The binder covers a largely helical patch on bacterial holo-[acyl-carrier-protein] synthase, where proline and leucine side chains lie among charged and polar ones. Nothing here is assayed: every structure and every effect on binding is a model's prediction.

Target: MYIVGHSLKIVETRRIAKLMERLGARFETQRFTPTELNVIESNVKRIQYLTGRFATKEAILTVLGQGWSQGISWLDIEVQRMPTGEPSVVLYGNCQKIATKLGIRKWLISISHVSSCAAACAIALGTGSEPVTPKTSVS

Starting nanobody: EVQLVESGGGLVQPGGSLTLSCAASGFTDDILLMAWYRQAPGKKRELVAFITDDGIKRYMDSVKGRFTISRDNAKNSVYLQMNSLRAEDTAVYYCAALSESSPEFSWGQGTLVTVSS

Modelled complex:
């Protein structure tokens, strides 16, 4: 296996909190899948949790070389928790099609939280011959 | 009082079709998202499909192309058309909804779908 691309995103928890306060429940349903929203947490921990998912989706989009305005929905990316507790991701729709076209077979996801921000790292892995120039970014 | 009532479950042969319905009542504001989950014996509950109030639809990979989700916003109802059913589709199917005012999902009681010869 080889690295197709990787990205690190850092998102302030306060930014997500302000968006949720201003835009209400529709901010959540437009950016997070039902599985991501179906959690029982205090408001503080829920915002931290969703901030991590938000950062993860931005990191994945960067690896794919795409923007949200290019026919990819936030709902095309679902961050999940493995039974072992580690994060994983499922892609849908055009997001999955692009990942397949880039030769991506596996995603490695790491998410870390502090009170003020979440950091997410996404690494895309492929097999076989090198397809296209990998994308790399930090923000 | 919020209620979700599923119907349309039953016994069907492999390759057959079934339509599940879920009617939501008692919601005082917009239902932003409706979903179908399923749980097979001994397994965790898994998302099958969902639809937002503005019409975005998503499906798990194993049902894509076989299942179709739709909703009628005027009736606060969601439907799951299940075609080309397989034994692995056997599960209790649950309707779920998220309203504008509630941070928690509302759940139906489930309807059993059995795919067997």
């Amino acid at each position: 296996m080889y690295i197709v691309g990787h990205s690190l995103k850092i998102v302030e928890t306060r930014r997500i909190a302000k968006l949720m306060e201003r835009l209400g429940a529709r901010f959540e349903t437009q950016r997070f899948t039902p599985t991501e929203l179906n959690v029982i947490e205090s408001n503080v921990k829920r915002i931290q949790y969703l901030t991590g998912r938000f950062a993860t989706k931005e990191a994945i989009l960067t690896v794919l070389g795409q923007g949200w305005s290019q026919g990819i929905s936030w709902l095309d990316i679902e961050v999940q928790r493995m039974p072992t507790g580690e994060p994983s991701v499922v892609l849908y729709g055009n997001c999955q099609k692009i990942a397949t076209k880039l030769g991506i077979r596996k995603w490695l996801i790491s998410i870390s939280h502090v009170s003020s921000c979440a950091a997410a790292c996404a690494i895309a892995l492929g097999t076989g011959s090198e397809p296209v120039t990998p994308k790399t970014s930090v923000s | 009082e919020v209620q979700l009532v599923e119907s349309g479950g039953g016994l069907v042969q492999p390759g057959g079709s079934l339509t599940l319905s879920c009617a939501a009542s008692g919601f005082t504001d917009d239902i932003l998202l409706m979903a179908w989950y399923r749980q097979a014996p001994g397994k965790k509950r898994e998302l099958v499909a969902f639809i937002t109030d503005d019409g975005i639809k998503r499906y798990m990979d194993s049902v894509k192309g076989r299942f179709t989700i739709s909703r009628d916003n005027a009736k606060n109802s969601v439907y799951l058309q299940m075609n080309s059913l397989r034994a692995e589709d056997t599960a209790v199917y649950y309707c779920a909804a998220l309203s504008e005012s509630s941070p928690e999902f509302s759940w139906g009681q489930g309807t059993l779908v059995t795919v067997s010869s």

Numbering is sequential along each chain, not an antibody scheme, and residues are the binder's unless marked as the target's. CDR1 to CDR3 are the binding loops, and the parent sequence is the best design so far.

## Variant 1

Q: Neither D54 (CDR2) nor S99 (CDR3) steadily touches the target. What happens to binding with D to E at position 54 and S to P at position 99?

A: Predicted binding increases, and both replacements are kept. E54 meets target R26 and hydrogen-bonds to target Q30, perhaps through its longer reach. P99 makes no steady contact but may stiffen its loop.

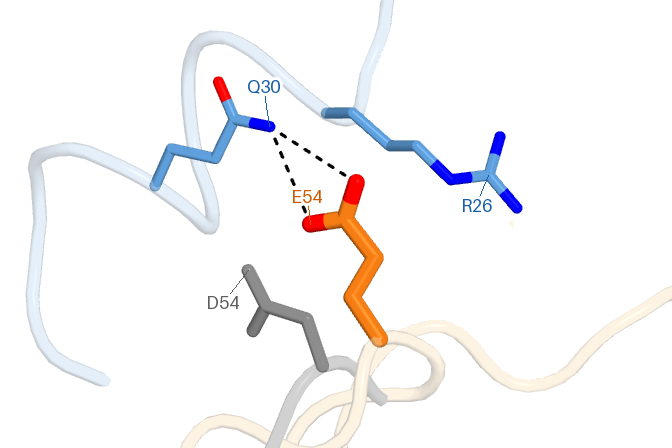
D to E at position 54 (old gray, new orange), with target R26 and Q30 (blue). Only one of the repeated predictions is pictured each time, with dashes for its possible hydrogen bonds; only those that persist from model to model count as bonds in the text.

## Variant 2

Q: R58 (CDR2) contacts target S73 and L75 and salt-bridges target D76; L98 (CDR3) grazes target T29 and L37. Is R to T at position 58, with L to N at position 98, favourable or unfavourable?

A: Strongly unfavourable in prediction, with no reliable placement on the target. Losing the salt bridge may contribute.

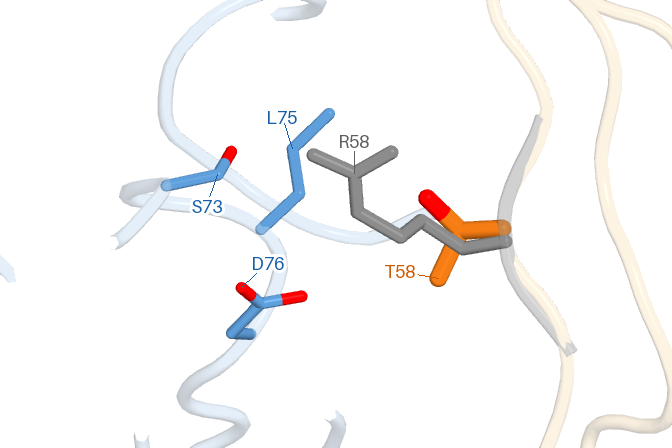
R to T at position 58, overlaid on the parent's pose, with target S73, L75 and D76.

## Variant 3

Q: S102 and E104 (CDR3) lack steady contacts. Is S to N at position 102, with E to R at position 104, harmful or helpful?

A: Harmful, the model suggests. R104 gains a salt bridge to target E41 and N102 stays free, so the contacts leave the decline unexplained.

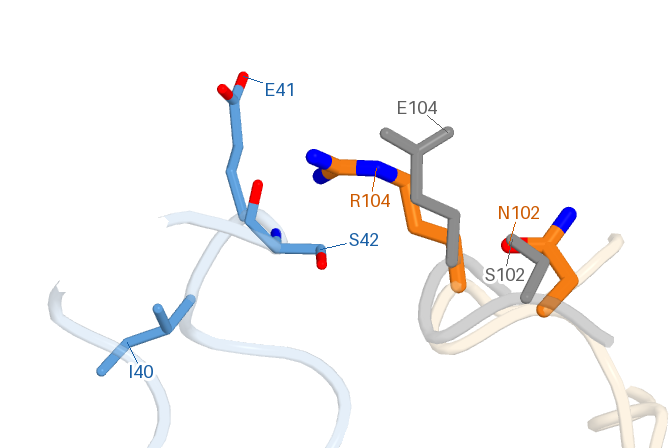
S to N at position 102 and E to R at position 104, with target I40, E41 and S42.

## Variant 4

Q: K57 (CDR2), like E104, has no steady partner. Is the target bound less tightly after K to I at position 57 and E to Y at position 104?

A: No, more tightly by prediction, and both replacements carry forward. I57 remains free, while Y104 rests against target I40, plausibly burying nonpolar surface.

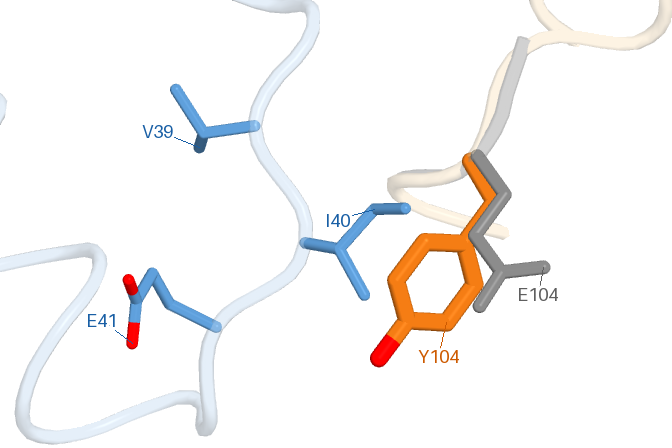
E to Y at position 104, with target V39, I40 and E41.

## Variant 5

Q: In the parent sequence, D30 (CDR1) and S101 (CDR3) make no lasting contact. Is binding better, worse or the same with D to P at position 30 and S to D at position 101?

A: Worse, as modelled. Neither new residue engages the target, so contacts offer no explanation.

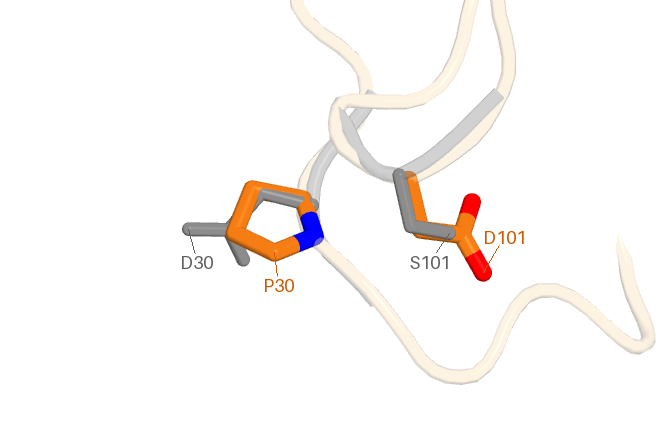
D to P at position 30 and S to D at position 101, with no target residue close enough to draw.

## Variant 6

Q: In CDR3, P103 touches target R46, and F105 covers target P34, L37 and N38. What follows P to G at position 103 and F to L at position 105?

A: Predicted binding decreases. G103 and L105 gain backbone hydrogen bonds to target R46 and N38 respectively, but L105 misses target L37. Reduced packing or a looser loop may outweigh those bonds.

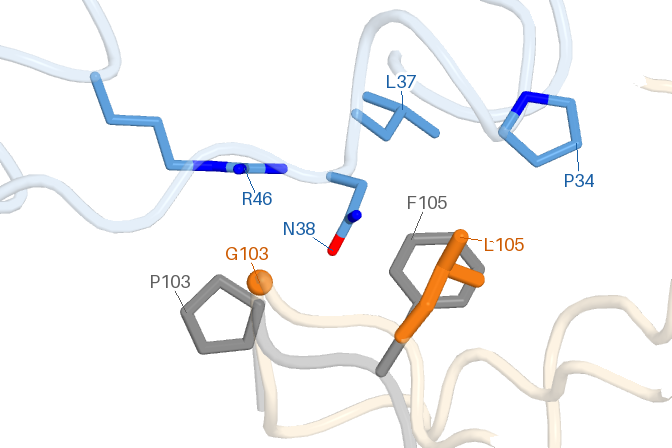
P to G at position 103 and F to L at position 105, with target P34, L37, N38 and R46.

## Variant 7

Q: L33 (CDR1) lies against target T29 and P34, and Y104 against target I40. Is L to S at position 33, with Y to F at position 104, favourable or unfavourable?

A: Very unfavourable, according to the model, which finds no dependable pose. Serine may be too small and polar to cover target P34, though the lost tyrosine hydroxyl could also matter.

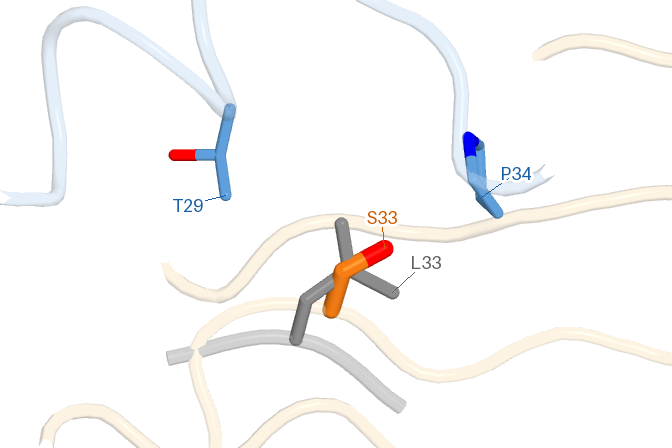
L to S at position 33, with target T29 and P34.

## Variant 8

Q: T52 (CDR2) brushes target T29, and P103 meets target R46. Is T to S at position 52, with P to E at position 103, harmful or helpful?

A: Very harmful in prediction, and the pose is uncertain. Glutamate could in principle pair with arginine, but proline's rigidity or threonine's methyl group may matter more.

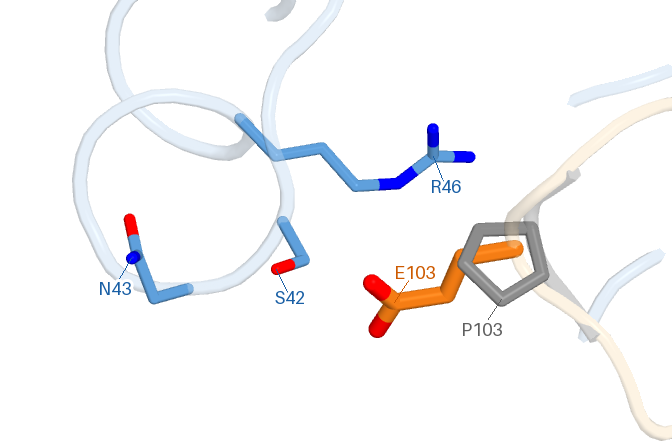
P to E at position 103, with target S42, N43 and R46.

## Variant 9

Q: F50 (CDR2) sits against target P34 and L75, while L98 skims target T29 and L37. Is the target bound less tightly after F to H at position 50 and L to I at position 98?

A: Yes, far less tightly as computed, with no trustworthy pose. Histidine's polar ring probably suits that nonpolar patch poorly.

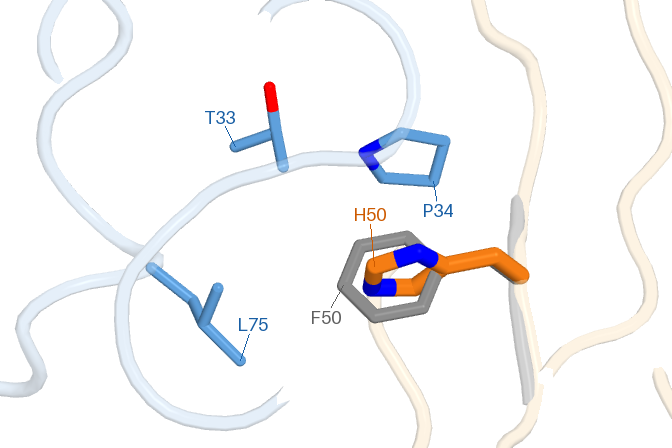
F to H at position 50, overlaid on the parent's pose, with target T33, P34 and L75.

## Variant 10

Q: D29 (CDR1) has no steady contact, and L98 only grazes target T29 and L37. Is binding better, worse or the same with D to S at position 29 and L to I at position 98?

A: Better by prediction, and this becomes the parent sequence. S29 stays free, while I98 settles against target T29, perhaps helped by its different branching. The pose shifts: R58 reaches target Y92, P103 meets target A25 and E28, and framework Y37 loses its hydrogen bonds to target T35. Since I98 is tolerated here, H50 is the likelier problem in variant 9.

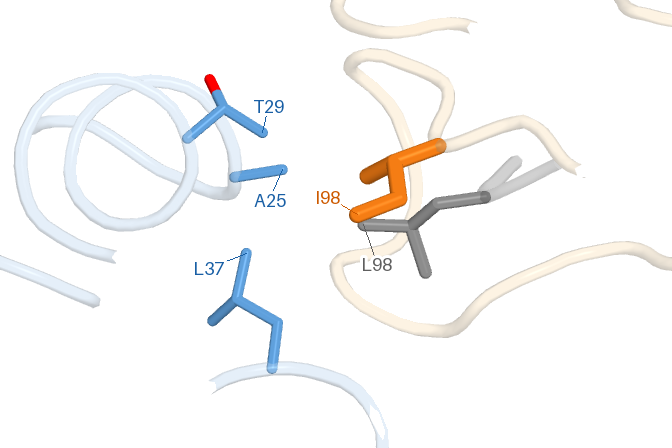
L to I at position 98, with target A25, T29 and L37.

## Variant 11

Q: R58 now salt-bridges target E78 and touches target Y92; I98 contacts target T29. What happens with R to E at position 58 and I to Q at position 98?

A: Predicted binding falls sharply, without a reliable pose. E58 may repel target E78, and glutamine may sacrifice nonpolar packing.

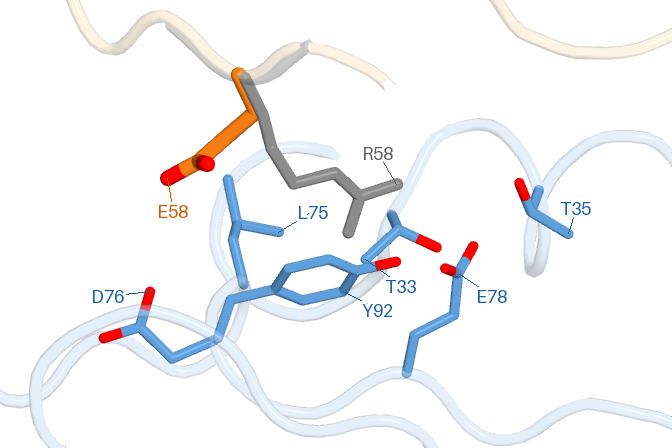
R to E at position 58, overlaid on the parent's pose, with target residues including D76, E78 and Y92.

## Variant 12

Q: F50 covers target P34 and L75, and R58 engages target E78 and Y92. Is F to V at position 50, with R to I at position 58, favourable or unfavourable?

A: Highly unfavourable as modelled, with the placement in doubt. Losing the ring, the positive charge or both could be responsible.

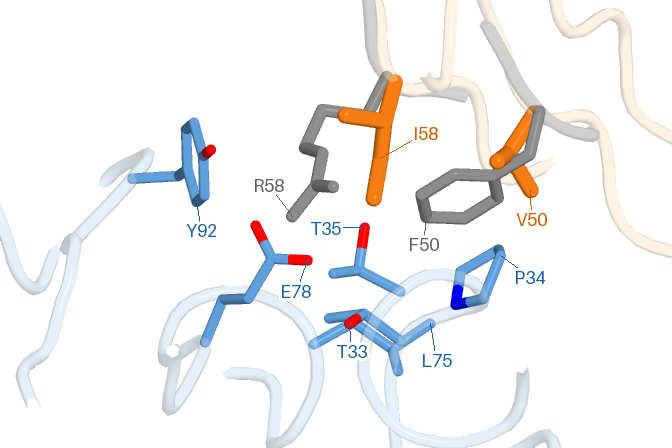
F to V at position 50 and R to I at position 58, overlaid on the parent's pose, with target P34, L75, E78 and Y92.

## Variant 13

Q: Y104 now hydrogen-bonds to target N43 and leans on target R46; F105 covers target P34, L37 and N38. Is Y to M at position 104, with F to V at position 105, harmful or helpful?

A: Very harmful, the prediction suggests. M104 merely brushes target V39, and V105 retains only target N38. The rings apparently fill space that these side chains cannot.

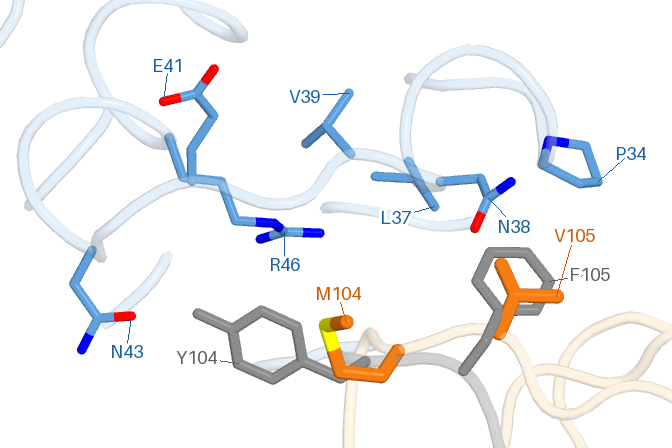
Y to M at position 104 and F to V at position 105, with target P34, L37, N38, V39, N43 and R46.

## Variant 14

Q: R58 contacts target E78 and Y92, and Y104 target N43 and R46. Is the target bound less tightly after R to A at position 58 and Y to F at position 104?

A: Yes, much less tightly in the model, which cannot place the binder confidently. The groups making a salt bridge and a hydrogen bond vanish together, so either loss may matter.

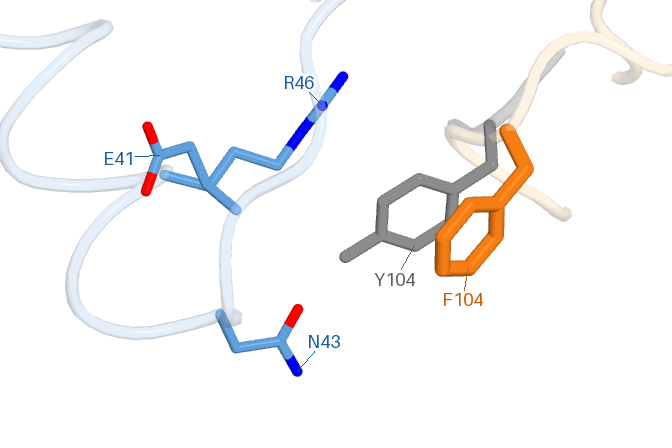
Y to F at position 104, overlaid on the parent's pose, with target E41, N43 and R46.

## Variant 15

Q: P103 rests on target A25 and E28, while Y104 engages target N43 and R46. Is binding better, worse or the same with P to L at position 103 and Y to L at position 104?

A: Far worse, by prediction. L103 keeps only target E28, and L104 has no steady contact, suggesting that nonpolar bulk alone is insufficient.

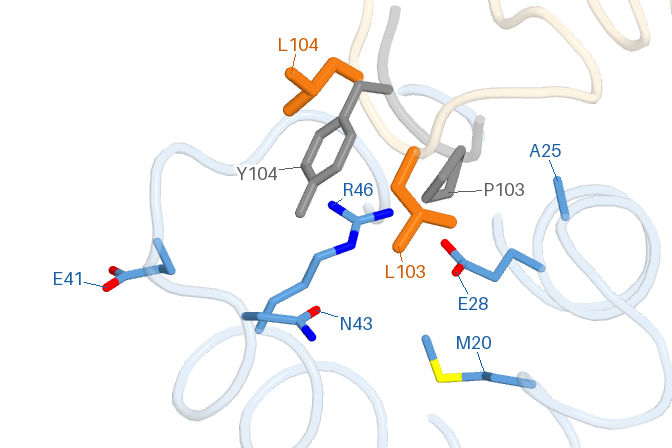
P to L at position 103 and Y to L at position 104, with target A25, E28, N43 and R46.

## Variant 16

Q: L33 and F50 share target P34, and F50 also touches target L75. What happens with L to V at position 33 and F to R at position 50?

A: Computed binding drops steeply, and no convincing pose emerges. A shorter side chain and a charged one probably cover this nonpolar patch badly.

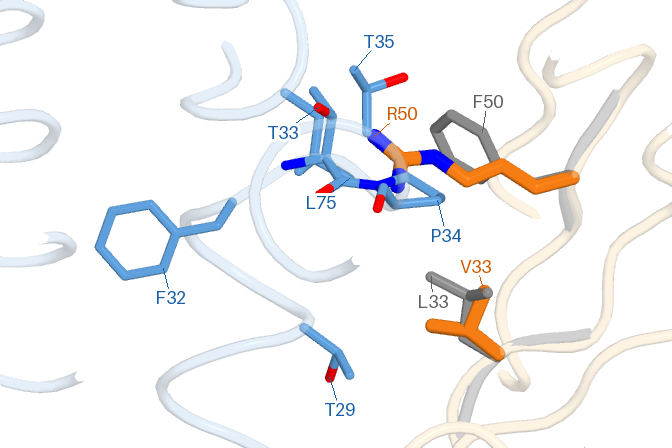
L to V at position 33 and F to R at position 50, overlaid on the parent's pose, with target residues including P34 and L75.

## Variant 17

Q: T52 lightly touches target L75, and Y104 meets target N43 and R46. Is T to D at position 52, with Y to V at position 104, favourable or unfavourable?

A: Strongly unfavourable in prediction, with an uncertain pose. Aspartate may put charge beside target L75, while valine lacks tyrosine's reach and hydroxyl.

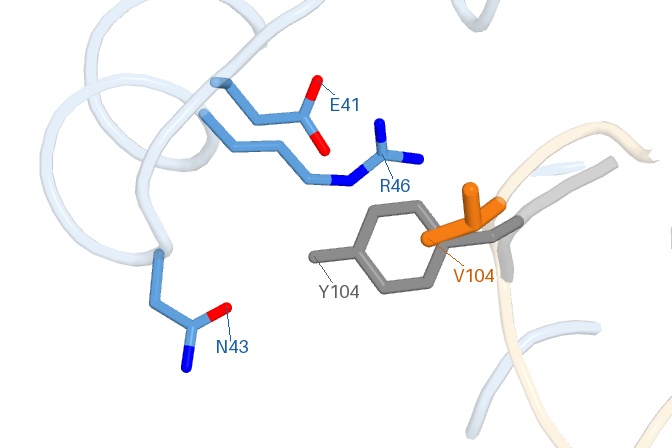
Y to V at position 104, with target E41, N43 and R46.

## What the target wants

Variant 10 is the best design, predicted to be far better than the start, with a confidently modelled interface. It carries the new residues S29, E54, I57, I98, P99 and Y104.

Final sequence: EVQLVESGGGLVQPGGSLTLSCAASGFTSDILLMAWYRQAPGKKRELVAFITDEGIIRYMDSVKGRFTISRDNAKNSVYLQMNSLRAEDTAVYYCAAIPESSPYFSWGQGTLVTVSS

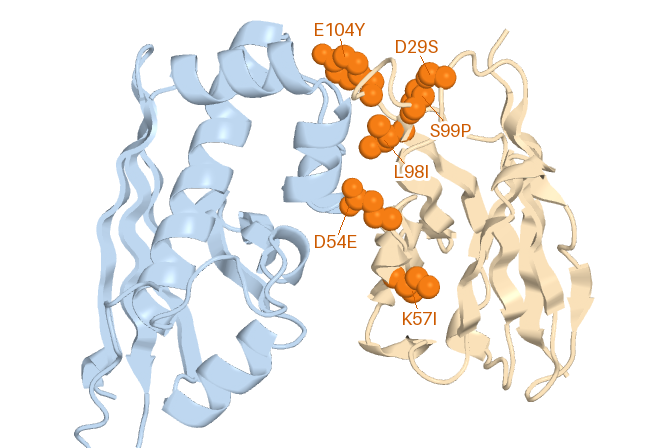
The final complex, with the target pale blue, the binder pale orange and side chains that differ from the start as orange spheres.

The predictions favour a nonpolar centre. L33, framework L47, F50 and F105 surround target P34, F50 and I56 cover target L75, and L32 and I98 meet target T29.

Around that centre, they favour complementary charges: acidic D53 and E54 against target R26, and basic R58 against target E78. In CDR3 they favour proline at 103, against target A25 and E28, and tyrosine at 104, reaching target N43 and R46.

They disfavour variants that shrink L33, replace F50 or F105, remove the positive charge at 58, or give up P103 or Y104. Because replacements come in pairs, these preferences for single positions remain inferences. An added salt bridge or hydrogen bond does not by itself ensure better predicted binding.